# Changing a minibinder against a bacterial FMN-binding domain-containing protein

The binder covers a largely hydrophobic face of β-strands, bordered by arginine-rich loops and a helix, on a bacterial FMN-binding domain-containing protein.

Target sequence: MVGGRDRVRRSVFTVTRNEATAGFVVVIEEIGKHRPITFAVGVRADGKVNDLAVLAYREAYGGEIRDRRFLGQYRGKALPDALLPHQDIRNISGATLSVQATGRAARKAIAVLRATGDLQ

Starting binder, 84 residues: SDPFAEVIRGLYPVYRKRFKKEVKAENKKMTKKQLKRRLAGLQKKLAALEAAPVEPFASEDEKQHLIATTKDAIALTKKAIKAA

Co-folded model of the target and the binder:
Amino acid sequence: MVGGRDRVRRSVFTVTRNEATAGFVVVIEEIGKHRPITFAVGVRADGKVNDLAVLAYREAYGGEIRDRRFLGQYRGKALPDALLPHQDIRNISGATLSVQATGRAARKAIAVLRATGDLQ
Amino acid sequence: SDPFAEVIRGLYPVYRKRFKKEVKAENKKMTKKQLKRRLAGLQKKLAALEAAPVEPFASEDEKQHLIATTKDAIALTKKAIKAA
Repeated sequence: MVGGRDRVRRSVFTVTRNEATAGFVVVIEEIGKHRPITFAVGVRADGKVNDLAVLAYREAYGGEIRDRRFLGQYRGKALPDALLPHQDIRNISGATLSVQATGRAARKAIAVLRATGDLQ
Repeated sequence: SDPFAEVIRGLYPVYRKRFKKEVKAENKKMTKKQLKRRLAGLQKKLAALEAAPVEPFASEDEKQHLIATTKDAIALTKKAIKAA
């Protein structure tokens, strides 16, 4: 993560449950084939992915990564996990670059939160 | 019930607004020919989104958000074509 903390804070949203921090949502952009994909990545306070959603998809193809069953594979993943197609993530034929971008977004979201001190 | 989903749902209108600004700025830098090509691609994307069942999306809210952002982009691109 590079840049000022103010820029990072604009991309990080605290998730609260019963007045306690349950985790964070981090907005991450990653290039799939040619253009960025904008992800929202939910990360629990223990550093594990809670969920992912696509906030913007800018290409005609590869949008199958929006599928709930695909995105659900990331739940419970953390930094030690590969987050790679044909390893711990089922690939989508014809969308491999977007699948790879999704894994990078999940990893980067956790890394951002560690760098800002939001994760312990 | 899922507070992560609630936070994410709240981001859809924010990123819809940001996406509209992005498309408008990009369209200003495009030729009429490029804009017509963009419009054709956006229309194909909208048709695919509207034809898709909900089950390939994270939620009905996500599907409607993606449809709305695509409709926004179409309207802006048609406007830019007329101005070009």

Binder helix 1 lies across the strands and reaches target Arg35 and Arg58. Helix 3 and the loop before it meet the target around Val54, Leu55 and Arg66 to Arg69.

All structures and binding outcomes here are computed predictions, not measurements. Each mutant is compared with the template, meaning the best design so far.

## I8L

Following I8L, the target is predicted to be bound about as well as by the template. Ile8 in binder helix 1 rests against target Val25 and Ala40, whereas leucine meets target Ala53. A few contacts shift elsewhere, and the exchanges appear to balance. Ile8 stays.

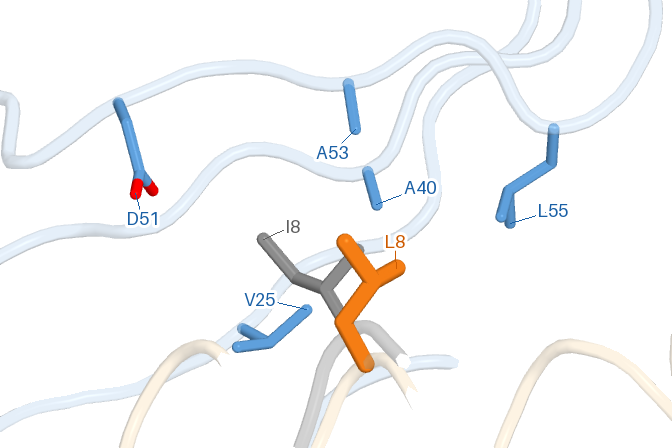
I8L near target Val25, Ala40 and Ala53, with the old side chain gray, the new one orange and target residues blue. Dashes in these pictures mark polar contacts in a single prediction; the text counts only contacts that most of the models share.

## L11A

Once L11A is made, the modelled interaction with the target is undermined. Leu11 in binder helix 1 sits against target Phe13 and Leu55, while alanine holds no lasting contact. Shortening the side chain probably leaves this hydrophobic patch poorly covered.

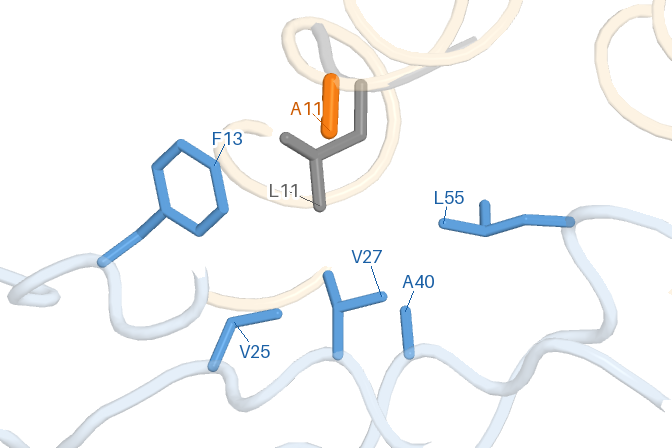
L11A beside target Phe13, Val25 and Leu55.

## T69S

Put simply, T69S is expected to make this binder stick to the target more tightly. Serine keeps the hydroxyl and drops a methyl group in binder helix 3. Neither residue makes a steady contact with the target, so the contacts do not explain the gain. T69S enters the template.

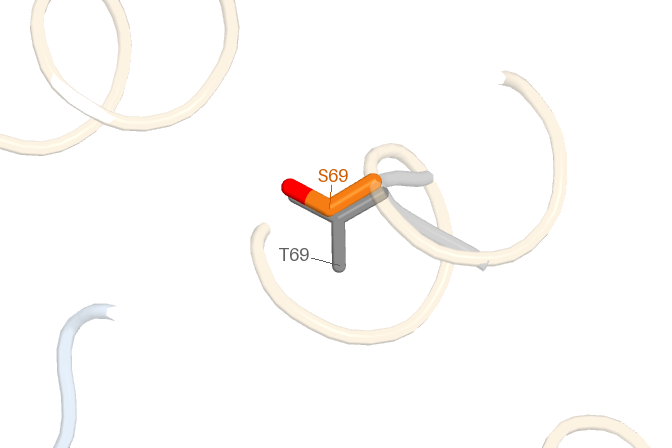
T69S, with no target residue close enough to draw.

## E22Q

The E22Q mutant shows poorer predicted binding. Glu22 in binder helix 1 forms salt bridges with target Arg35 and Arg58. Glutamine has nearly the same shape but is neutral, and makes only a hydrogen bond to Arg58, which suggests that the negative charge matters.

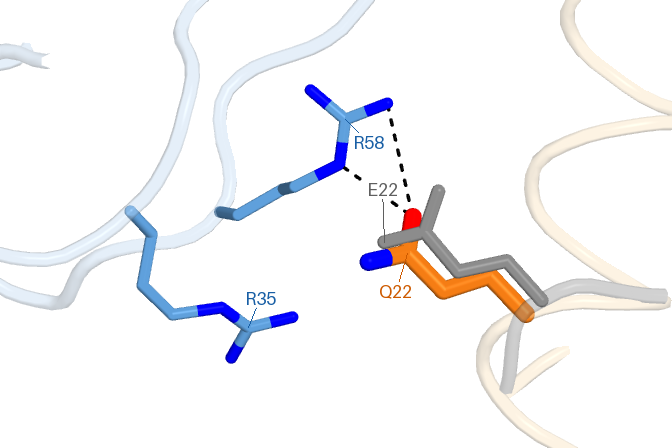
E22Q with target Arg35 and Arg58.

## A58S

Set against the template, A58S is judged about equivalent in computed binding. Ala58, in the binder loop before helix 3, hydrogen-bonds through its backbone to target Arg68. Serine only grazes target Ala53, Arg66 and Arg68, and binder His65 no longer rests against target Leu55. Neither loss seems costly. Ala58 stays.

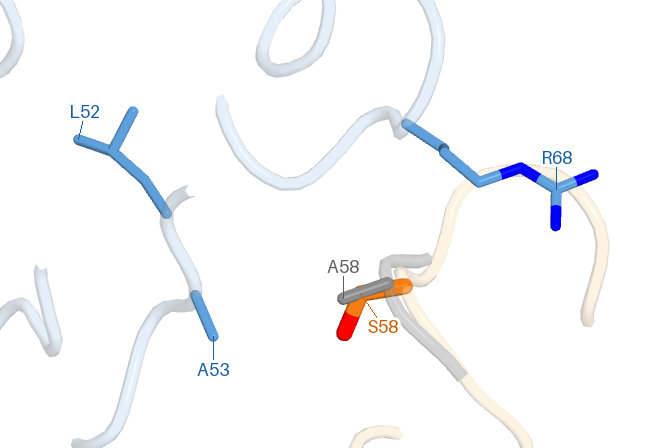
A58S near target Leu52, Ala53 and Arg68.

## L11I

Following L11I, the target is expected to be bound less well than by the template. Isoleucine keeps leucine's contacts with target Phe13 and Leu55 and adds Val25, so contacts alone do not explain the decline. Its branch close to the backbone may suit the helix or the patch less well.

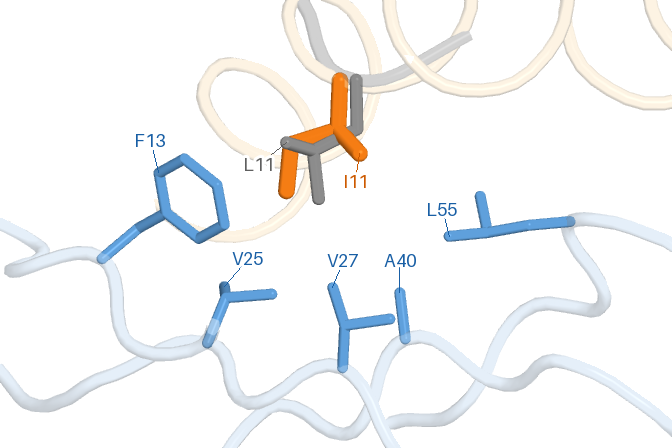
L11I facing target Phe13, Val25 and Leu55.

## L11F

Once L11F is made, the predicted interaction weakens. The ring reaches target Val25 and Val27 as well as Phe13 and Leu55, but binder Phe57, Glu62 and His65 each lose a contact. The extra bulk may shift how the binder sits. Leucine outperforms a smaller, a differently branched and a larger residue, pointing to a need for a particular shape.

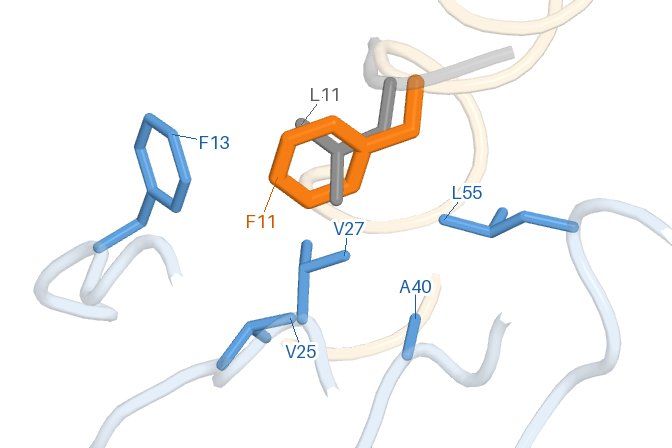
L11F among target Phe13, Val25, Val27 and Leu55.

## E62F

In short, E62F loosens the binder's predicted grip. Glu62 in binder helix 3 hydrogen-bonds to the backbone of target Val54. Phenylalanine lies against target Val54 and Arg66 but cannot make that bond, and binder Phe57 and His65 lose contacts too. Nonpolar contact seems a poor substitute for a polar group beside this arginine.

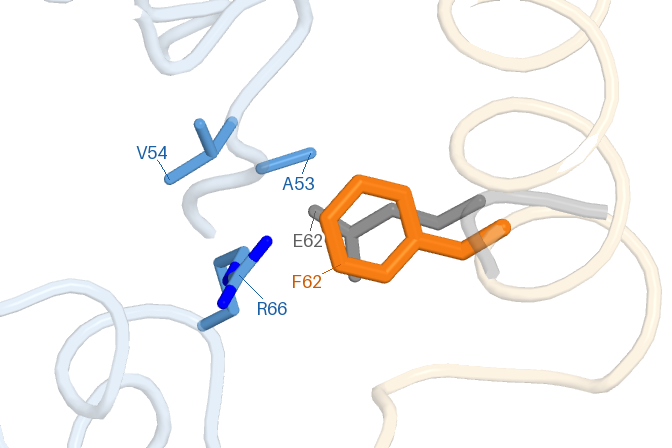
E62F next to target Ala53, Val54 and Arg66.

## E26F

The E26F mutant shows poorer modelled binding. Glu26 in binder helix 1 forms a salt bridge with target Arg35, which phenylalanine merely brushes. Binder Glu22 also loses its bridge to Arg35, so the two glutamates, a helical turn apart, may hold that arginine in place together.

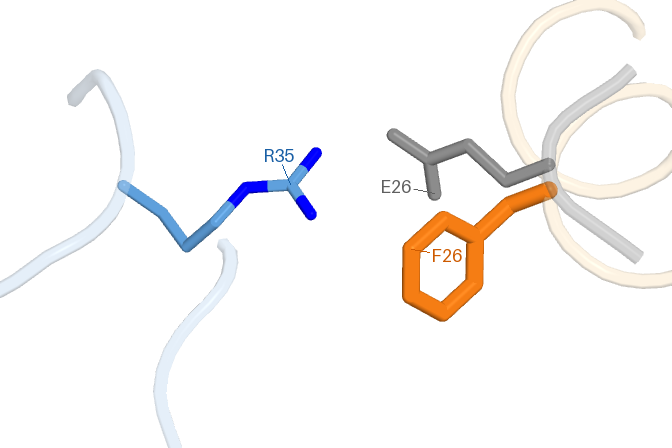
E26F beside target Arg35.

## F4W

Compared with the template, F4W is judged about equal in predicted binding. Phe4, early in binder helix 1, nestles among target Val15, Ala22, Gly23, Gly42, Val43, Arg44 and Asn50. Tryptophan keeps these contacts and adds hydrogen bonds to the backbone of target Phe24 and Val43. The glycines probably leave room for either ring, while the new bonds may only repay the cost of displacing water. Phe4 stays.

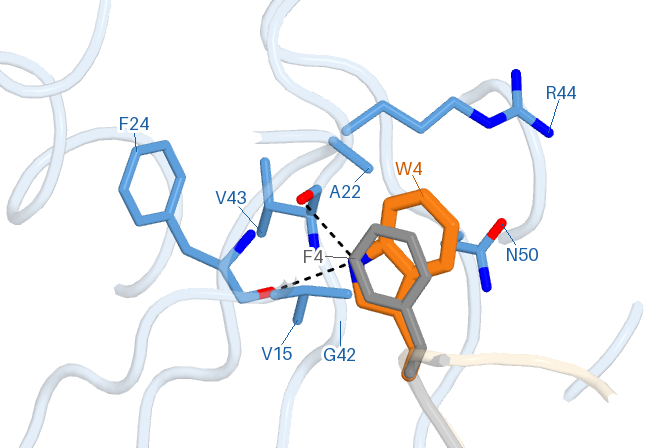
F4W among target Val15, Ala22, Phe24, Gly42 and Val43.

## I8W

Following I8W, the target is predicted to be held less well than by the template. In the current template, binder Ile8 touches target Val25, Ala40 and Ala53. Tryptophan extends further, to target Asp51 and Leu52. Since leucine is tolerated in the starting design, the likely problem is a large ring crowding the strands.

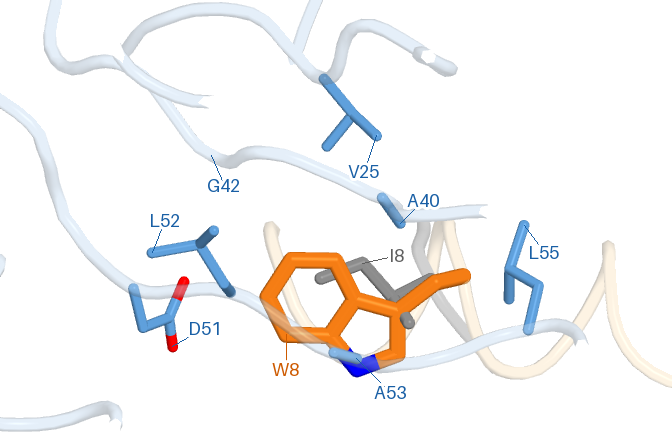
I8W against target Val25, Ala40, Asp51, Leu52 and Ala53.

## L49V

Once L49V is made, the computed interaction is largely preserved. Leu49 in binder helix 2 only skims target Arg66, and valine has no stable contact. That arginine gains contacts with binder Ala58 and Glu62 while parting from Phe57, apparently an even trade. Leu49 stays.

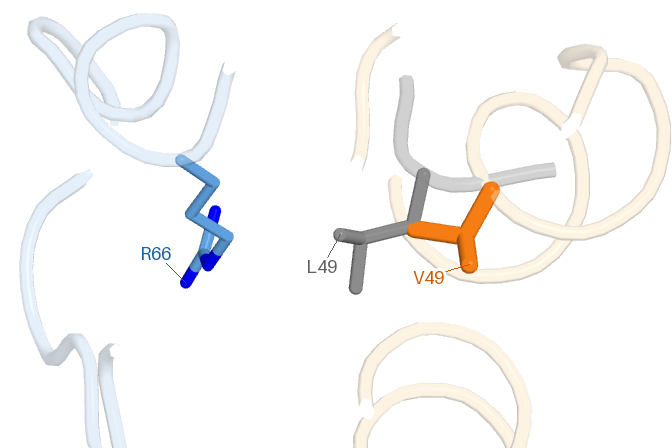
L49V near target Arg66.

## E22D

Put simply, E22D is predicted to make the binder stick less tightly. Aspartate keeps the charge and the salt bridge to target Arg58, but loses the bridge to Arg35, and binder Glu62 loses its bond to target Val54. Being one methylene shorter, aspartate probably cannot span both arginines. Reach seems to matter alongside charge.

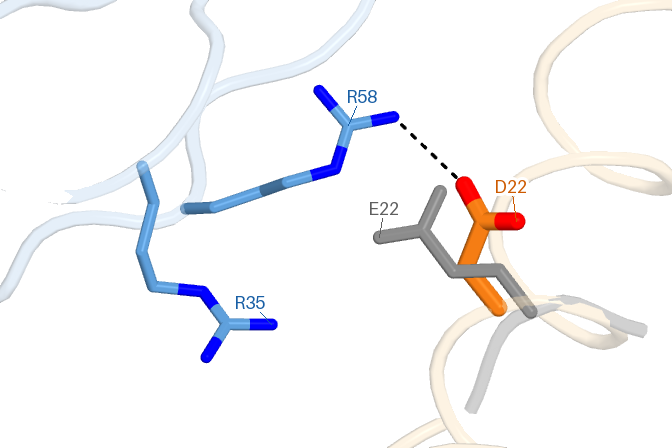
E22D with target Arg35 and Arg58.

## A58N

The A58N mutant shows essentially unchanged predicted binding. The binder's backbone hydrogen bond to target Arg68 gives way to a bond from asparagine to the backbone of target Leu52. As with serine, the loop appears to accept a modest polar side chain without benefit. Ala58 stays.

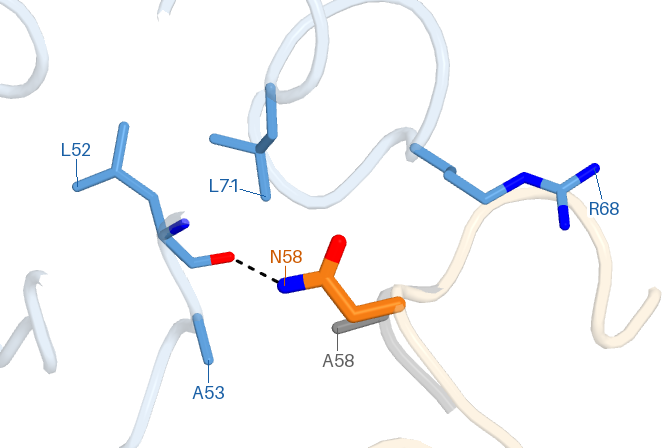
A58N near target Leu52, Ala53, Arg68 and Leu71.

## L66A

Weighed against the template, L66A is judged better in computed binding. Leu66 in binder helix 3 makes only glancing contact with target Val54, Leu55 and Arg66, whereas alanine settles against target Arg66. A small, helix-friendly side chain may let the surfaces fit more comfortably. L66A joins T69S in the template.

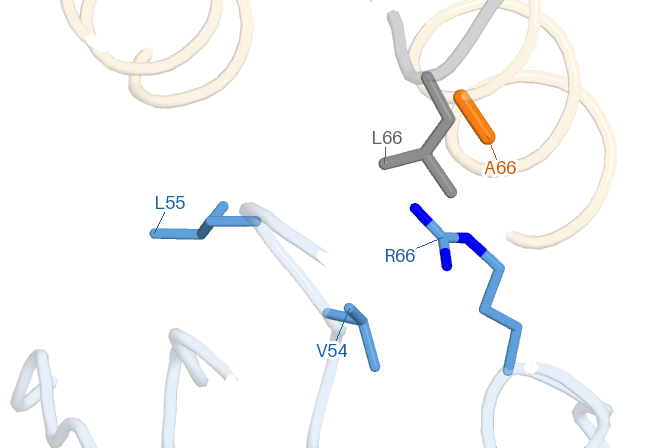
Binder L66A beside target Val54, Leu55 and Arg66.

## E22R

Following E22R, the target is expected to be bound far less well than by the template. The salt bridges to target Arg35 and Arg58 disappear, and the binder's new positive charge sits close to Arg58. A fresh bridge to target Glu29 apparently cannot offset the switch from attraction to repulsion.

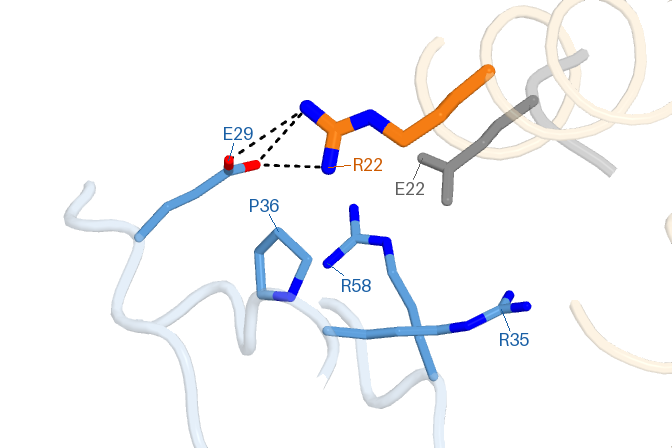
E22R among target Glu29, Arg35 and Arg58.

## P56K

Once P56K is made, the predicted interaction is greatly strengthened. In the template, Pro56 of the binder loop only brushes target Arg68. Lysine forms both a salt bridge and a backbone-to-backbone hydrogen bond with target Asp67. On either side, binder Glu55 and Ala58 gain backbone bonds to target Arg68 and Arg66, respectively. Target Ala53 now meets binder Ala58 instead of Ile8, and binder Ala66 loses its contact with target Arg66.

Lysine supplies a complementary charge and frees the backbone from proline's ring, which plausibly helps the loop lie along the target. The starting design makes similar backbone bonds with proline present, however, so the salt bridge may be an important part of the gain. P56K enters the template.

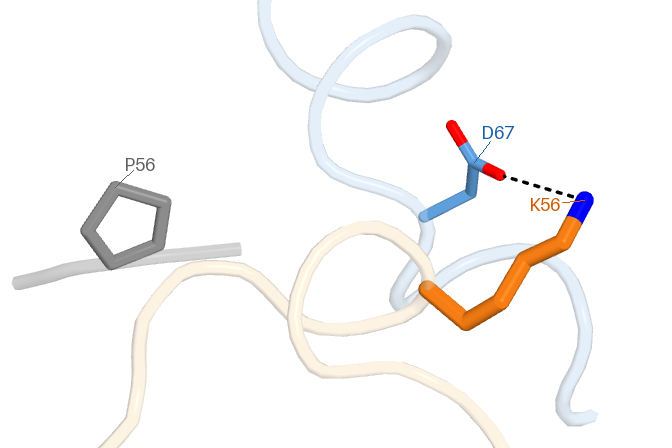
P56K at target Asp67, with the old binder laid onto the new pose.

## L42A

In short, L42A leaves the binder's predicted grip much as before. Neither leucine nor alanine at this site in binder helix 2 keeps a contact with the target, consistent with a position outside the interface. Leu42 stays.

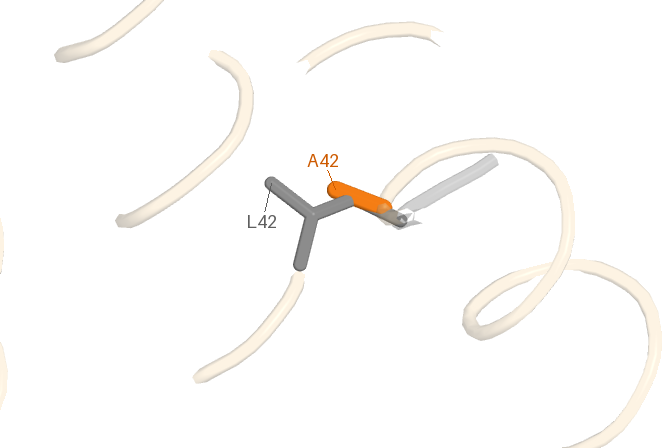
L42A, with no target residue near enough to show.

## S1N

The S1N mutant shows about the same modelled binding. Ser1 at the binder's N-terminus lightly touches target Arg17, and asparagine finds no steady partner. Binder Lys56 comes near the like charge of target Arg69, with no evident cost. Ser1 stays.

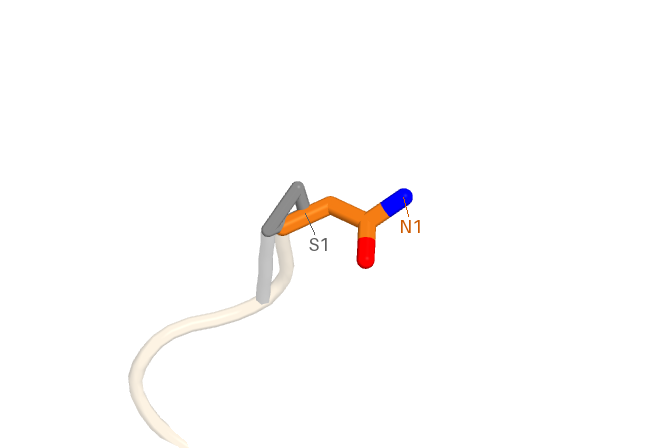
S1N, with no target residue within drawing range.

## The resulting design

The best design carries T69S, L66A and P56K. Its predicted binding is far better than that of the starting binder, and its interface is modelled with confidence.

Final sequence: SDPFAEVIRGLYPVYRKRFKKEVKAENKKMTKKQLKRRLAGLQKKLAALEAAPVEKFASEDEKQHAIASTKDAIALTKKAIKAA

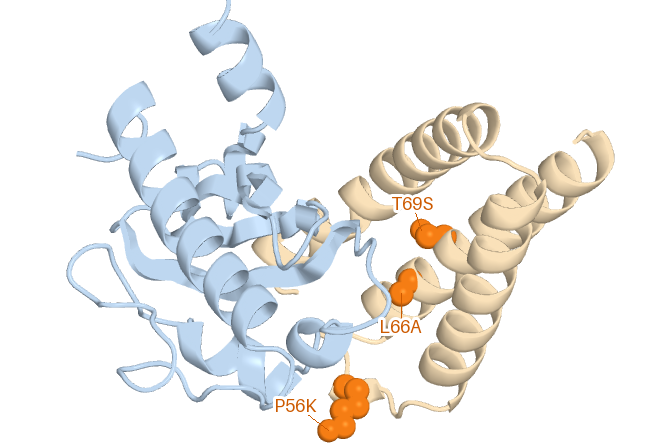
The final complex, with the target pale blue, the binder pale orange and the side chains changed by T69S, L66A and P56K as orange spheres.

## What this target wants from a binder

Over the target's strands, the predictions favor a hydrophobic helix face, here binder Pro3, Phe4, Val7, Ile8, Leu11, Tyr12 and Tyr15. Position 4 accepts phenylalanine or tryptophan, position 8 takes isoleucine or leucine, and position 11 does best with leucine among the residues tried. Aromatic bulk at 8 or 11 adds contacts yet lowers predicted binding.

Opposite target Arg35 and Arg58, they favor glutamates at binder positions 22 and 26. Position 22 appears to need both charge and length, and a positive residue there is the clearest thing to avoid.

Along target Arg66 to Arg68, they favor a binder loop that pairs backbone with backbone and offers Lys56 to target Asp67. In binder helix 3, they prefer small residues at 66 and 69, though the gain at 69 is unexplained. At binder position 62 they favor glutamate over phenylalanine, and in the final design this glutamate forms a salt bridge with target Arg66.